# Shaping a minibinder against UPF0102 protein CSB21_02265

This site asks a binder to cover an oily surface while satisfying the polar groups around it. The target, the bacterial UPF0102 protein CSB21_02265, presents hydrophobic side chains from helices and a strand, interspersed with lysines and bordered by asparagine-rich loops. All structures and binding effects described here come from computation, not experiment.

Target sequence: MNFFNKGLKAERFASGFLKKKGYKILETNFSSKFGEIDIIAKESDILCFIEVKYRKNRDFGLPEEFVDLRKQKKIIKTALYYLFVKNQDNINIRFDIVAVEKDLKGNFKARLIRNGFEADIE

Starting binder, 68 residues: EMSLDEVMEAIIKAISKGNFKLKIKRKGNKLIIKVGDFEFIFDPDSGKITATSTSDDDPEFPFFLKIE

Computed backbone of the complex, before any changes:
Amino acid sequence: MNFFNKGLKAERFASGFLKKKGYKILETNFSSKFGEIDIIAKESDILCFIEVKYRKNRDFGLPEEFVDLRKQKKIIKTALYYLFVKNQDNINIRFDIVAVEKDLKGNFKARLIRNGFEADIE
Amino acid sequence: EMSLDEVMEAIIKAISKGNFKLKIKRKGNKLIIKVGDFEFIFDPDSGKITATSTSDDDPEFPFFLKIE
């Protein structure tokens, strides 16, 4: 039996979207005791930690591109843990956001925001 | 000395400025992370991140230091 929830469909769509953008998917749903990262992928020589934001209902009014500071801290700690267990060194990293929504026909659409954490600081 | 919030904001800011390569050394069960002019120690057991006052020390960083 398939136990996928609705968020997993959006994450699978985001993975396919990223592959079409030239990303190499390394892991999905990486978990640690500090938090979770939806997608870990490479774009060229940059290791990207990617949050998938799915807007289920436009009436919620939250910006698709925003990841609050508490979530950013969890993602950063989890990313550092990933680097620890993978013995990574001398590597460029980046935190990206993929905003996913459905159009009027019910089809998924996605937008990529590179350096998505910086957009909220500036 | 920096609070955890200040340390995390410094890390985000350093990473967001782009093309810094993370230099990571493992010292025992900890990571020593250099990002631009900042240096951090990550403890993977507790999740504690502490900024250090970086000097031009040649070898490993012997002690946990707080940014002043």

The binder meets the target with its first helix, four strands and their loops. Each round makes one or more replacements in the parent sequence, the best design so far, and is judged against it.

## Round 1: I12->L, S16->N, T50->P

With I12->L, S16->N and T50->P, the binder is predicted to bind worse. In the parent sequence, helix residue I12 nestles among target Q72, I76, F117 and I121, while S16 meets target E118. T50 makes no lasting contact, though proline there would remove a backbone NH from the fourth strand. The variant cannot be placed reliably on the target, so the cause stays open.

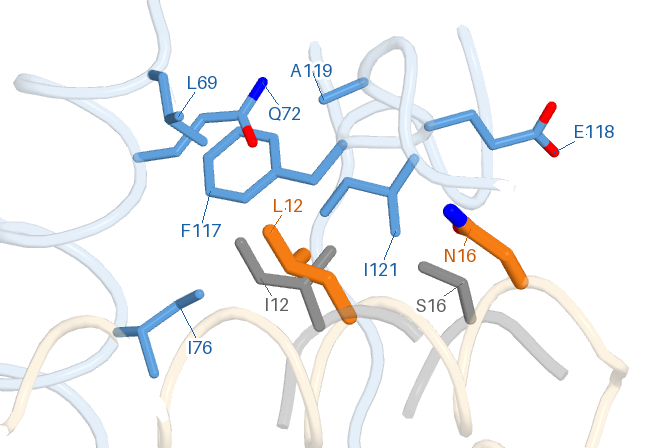
I12->L and S16->N near target Q72, I76, F117, E118 and I121, with old side chains gray, new ones orange and target residues blue. Dashes in these pictures mark polar contacts in a single prediction; a bond that most other predictions lack is treated as absent in the text.

## Round 2: L31->A, D45->F, I49->Y

The combination L31->A, D45->F and I49->Y is also predicted to bind worse. Binder strand residues L31 and I49 normally cover target F84 and L80, and the D45 backbone hydrogen-bonds to target K33. Alanine may leave a gap and the new rings may crowd their neighbours, but no dependable complex emerges to check this.

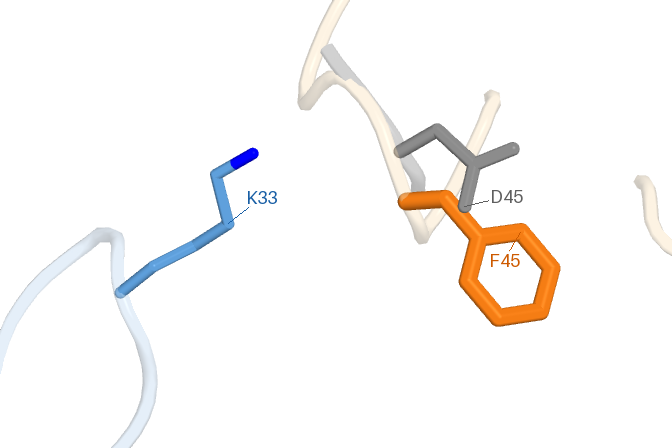
D45->F beside target K33.

## Round 3: S16->N, R26->W, F42->Y

S16->N, R26->W and F42->Y together weaken predicted binding. On the binder's strands, R26 hydrogen-bonds to target N87 and the F84 backbone, and F42 sits against target F34, L80 and Y81. Tryptophan lacks arginine's flexible reach, and tyrosine brings a hydroxyl into an oily patch. Either could matter, but the variant's placement is uncertain.

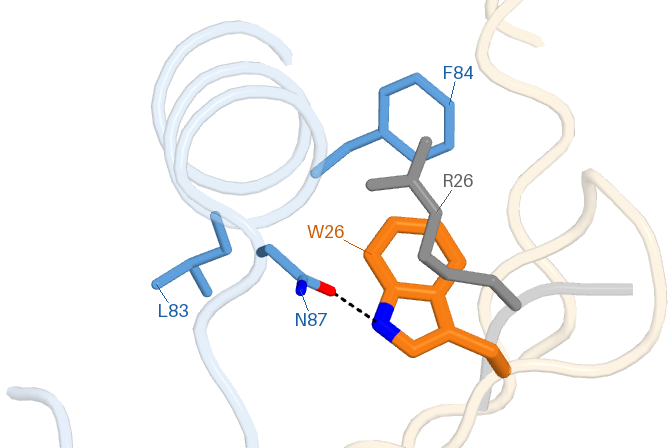
R26->W with target L83, F84 and N87.

## Round 4: S16->N

Alone, S16->N is predicted to bind about as well as the parent sequence. Asparagine keeps the contact with target E118 and adds a hydrogen bond to the target F117 backbone, while binder I12 loses target I121. This suggests that the other replacements drove the losses in rounds 1 and 3. Serine stays.

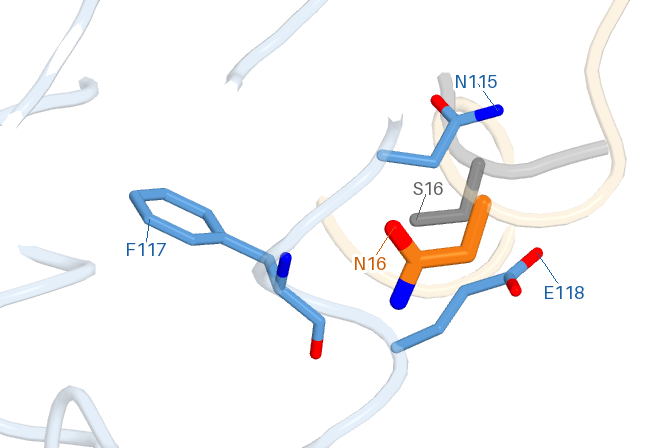
S16->N near target N115, F117 and E118.

## Round 5: M8->W, I12->V, P44->W

A design carrying M8->W, I12->V and P44->W is predicted to bind far worse. Binder M8 had rested on target K73 and I76, and loop residue P44 on target Y81 and F84. The tryptophans may be too bulky, and valine may underfill the space at 12. Without a trustworthy arrangement, these remain guesses.

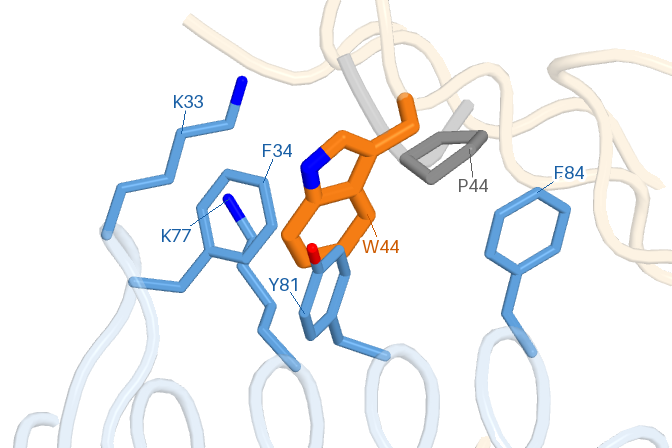
P44->W overlaid on the parent complex, near target F34, Y81 and F84.

## Round 6: K21->Q, L22->I, F42->L

Predicted binding is far worse after K21->Q, L22->I and F42->L. In the parent sequence, the binder's K21 backbone hydrogen-bonds to target N92, while L22 pairs its backbone with target N90 and I91 and touches I93. Isoleucine could disturb that loop, and leucine at 42 gives up a flat aromatic face. No reliable complex distinguishes these possibilities.

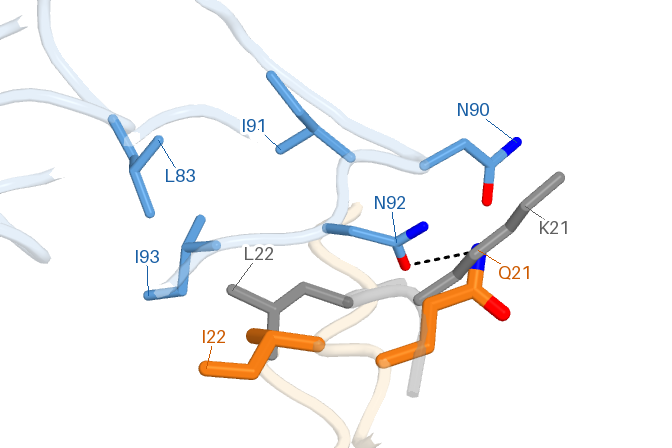
L22->I and K21->Q alongside target N90, I91, N92 and I93.

## Round 7: L4->I, I24->V, G47->S

L4->I, I24->V and G47->S yield a design predicted to bind worse. Binder L4 had only grazed target K77. I24 had touched target L83 and made a backbone hydrogen bond to D89, and the G47 backbone had bonded to target K77. The variant finds no convincing position, so the old contacts cannot single out a cause.

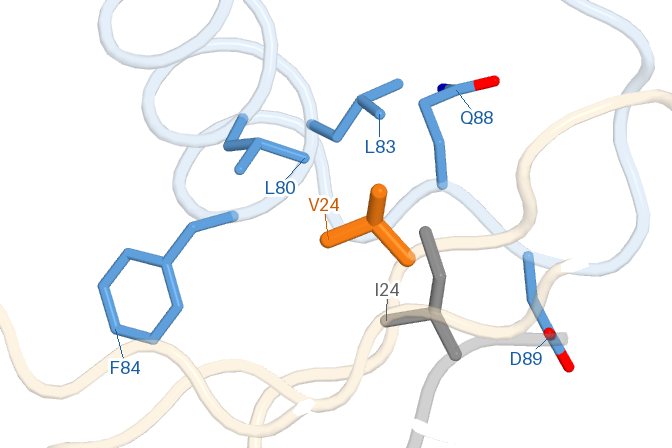
I24->V overlaid on the parent complex, near target L83, Q88 and D89.

## Round 8: G47->F

On its own, G47->F is predicted to bind far worse, and no reliable complex forms in the model. Glycine, in the binder's fourth strand, may allow the close approach or backbone shape needed for its hydrogen bond to target K77. A side chain could spoil either, which would also fit the serine in round 7.

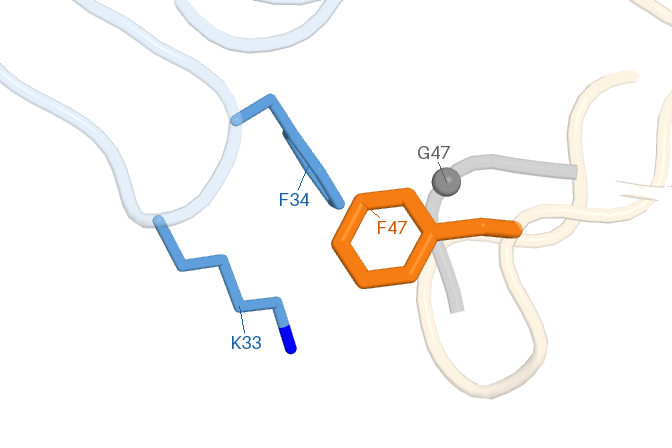
G47->F overlaid on the parent complex, beside target K33 and F34.

## Round 9: K21->N, R26->Q, F42->V

The model expects K21->N, R26->Q and F42->V to bind far worse. Glutamine at 26 may fall short of target F84 and N87, and valine offers little surface to the F34, L80 and Y81 patch. Asparagine also shortens the side chain that lay against target N90. Again the placement is too uncertain to separate them.

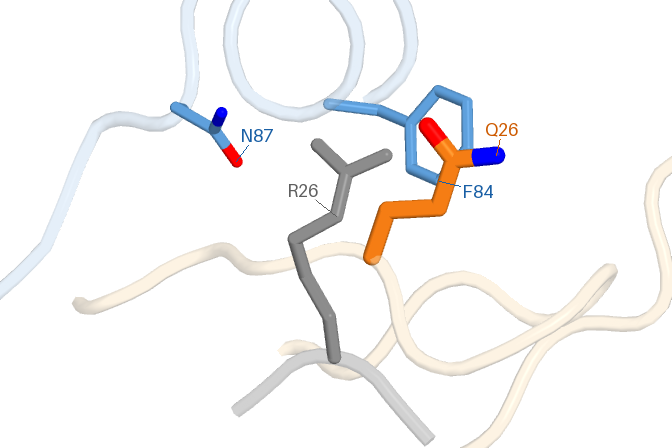
R26->Q overlaid on the parent complex, with target F84 and N87.

## Round 10: I11->F

With I11->F, the design is predicted to bind better. Isoleucine in the binder's helix only brushes target I76, whereas phenylalanine reaches I76, L80 and I93. The ring appears to fill unused hydrophobic space between the target's helix and strand. This becomes the parent sequence.

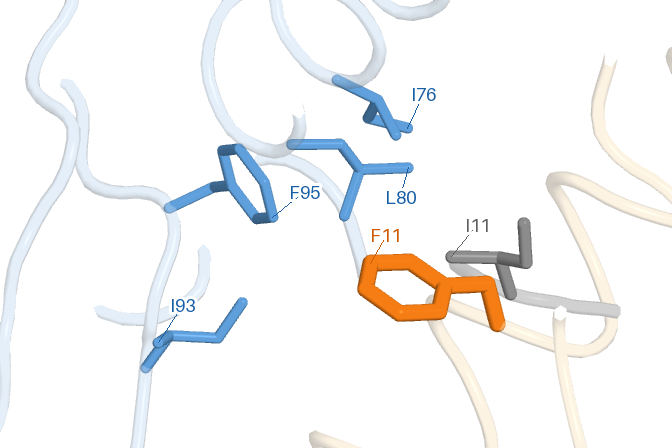
I11->F among target I76, L80, I93 and F95.

## Round 11: M8->I, E9->K, L22->K

M8->I, E9->K and L22->K are together predicted to bind better. Binder I8 keeps target K73 and I76, trading K77 for L69. E9 had scarcely met target I121, but K9 leans on L69, as binder D5 now does, and F11 gains target F95. Meanwhile, K22 loses the backbone pairing with target N90 and I91, and neighbouring contacts loosen. Better helix packing may outweigh that loss. All three replacements carry forward.

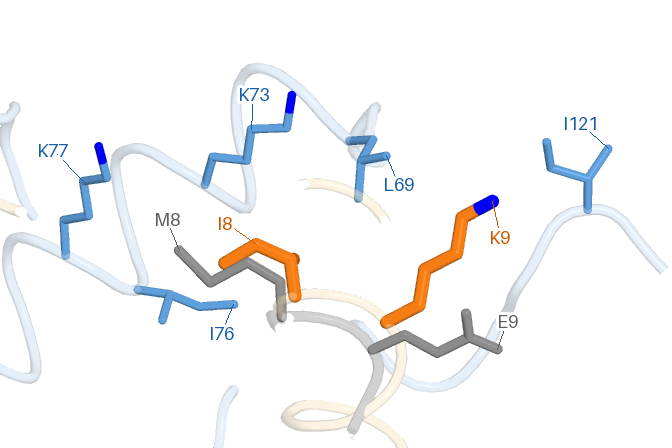
M8->I and E9->K near target L69, K73, I76 and K77.

## Round 12: R26->K

R26->K leaves predicted binding essentially unchanged. Lysine preserves the contacts with target F84 and N87 and adds a hydrogen bond to the F84 backbone. Both side chains are long and positively charged, which probably makes them interchangeable here. The parent sequence keeps arginine.

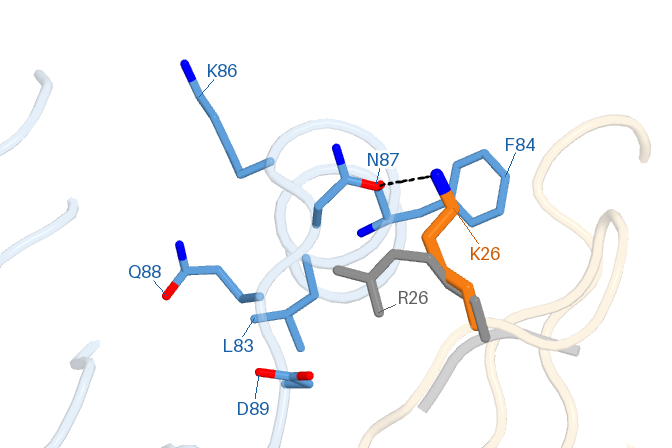
R26->K near target F84, K86 and N87.

## Round 13: K22->L, R26->K, P44->A

Combining K22->L, R26->K and P44->A gives a design predicted to bind better. Leucine restores backbone pairing with target N90 and I91 and settles against I93, while binder K21 regains N90 and I91. K26 hydrogen-bonds to target F84 and N87, and A44 retains proline's contacts with target Y81 and F84. Since R26->K alone was neutral, the restored loop is a plausible explanation, though alanine may contribute. All three enter the parent sequence.

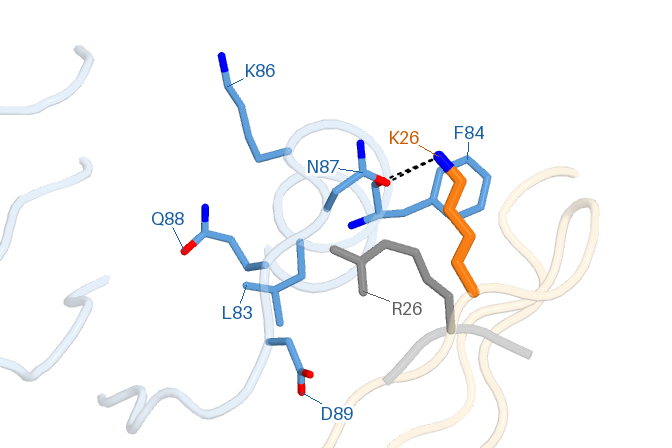
R26->K with target L83, F84 and N87.

## Round 14: N19->Q, K30->E, F42->I

After N19->Q, K30->E and F42->I, the binder is predicted to bind far worse. N19 and K30 had only skimmed target N92 and F84, respectively. The conspicuous change is at 42: phenylalanine spans target F34, K77, L80 and Y81, while isoleucine keeps only L80. Binder A44 also loses Y81. The missing ring is the likeliest cause, although it is not tested alone.

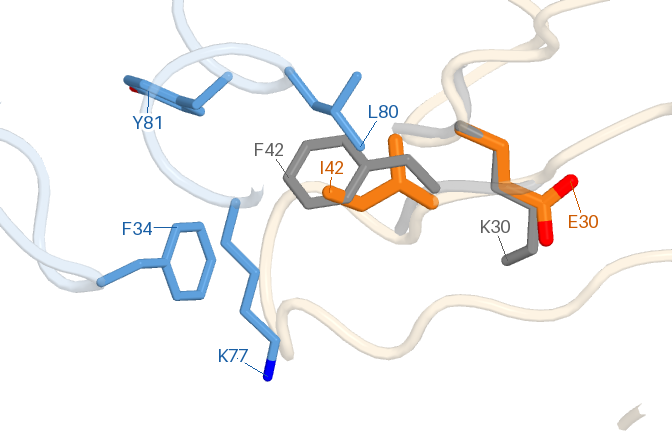
F42->I and K30->E, with target F34, K77, L80 and Y81.

## Round 15: L4->S, K9->M, I24->L

Predicted binding holds steady with L4->S, K9->M and I24->L. Serine swaps packing against target K73 for a hydrogen bond, methionine settles on target I121, and leucine adds target L83 and Q88 while keeping D89. However, binder F11 loses target I93 and L31 loses target L83, so gains and losses may cancel. None is kept.

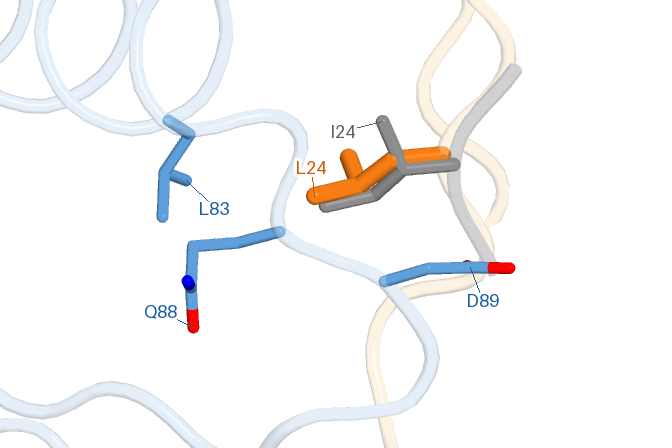
I24->L beside target L83, Q88 and D89.

## Round 16: I12->A

The single replacement I12->A is predicted to bind worse. Isoleucine bridges target I76, F117, E118 and I121, whereas alanine only grazes I76. A methyl group is probably too small for this mostly hydrophobic hollow. Isoleucine stays.

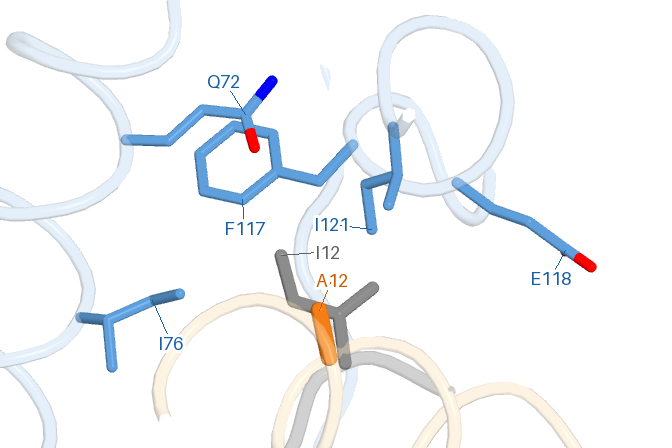
I12->A among target I76, F117, E118 and I121.

## The final design

The best design comes from round 13 and carries M8->I, E9->K, I11->F, R26->K and P44->A. It is predicted to bind far better than the starting binder, with a confidently modelled interface.

Final sequence: EMSLDEVIKAFIKAISKGNFKLKIKKKGNKLIIKVGDFEFIFDADSGKITATSTSDDDPEFPFFLKIE

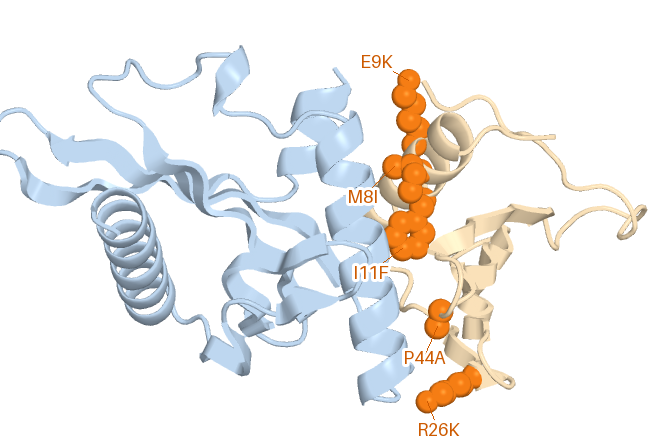
The whole final complex, with the target pale blue, the binder pale orange and side chains that differ from the start as orange spheres.

## What this target wants

The predictions favor a well-filled hydrophobic face on the binder's helix: phenylalanine at 11 against target I76, L80 and I93, and isoleucine at 12 against I76, F117 and I121. Binder I8 and I15 extend that face, and D5 forms a salt bridge with target K73.

Elsewhere, they favor phenylalanine at 42 for target F34, L80 and Y81, glycine at 47 beside target K77, and lysine or arginine at 26 for target F84 and N87. Leucine at 22 supports backbone pairing with target N90 and I91, while proline or alanine at 44 covers target Y81 and F84.

The clearest things to avoid are bulk at 47 and a tiny side chain at 12. Every design that replaces F42 is also predicted to bind worse, though always alongside other changes. Extra hydrogen bonds at 16 or 26 bring no predicted gain by themselves.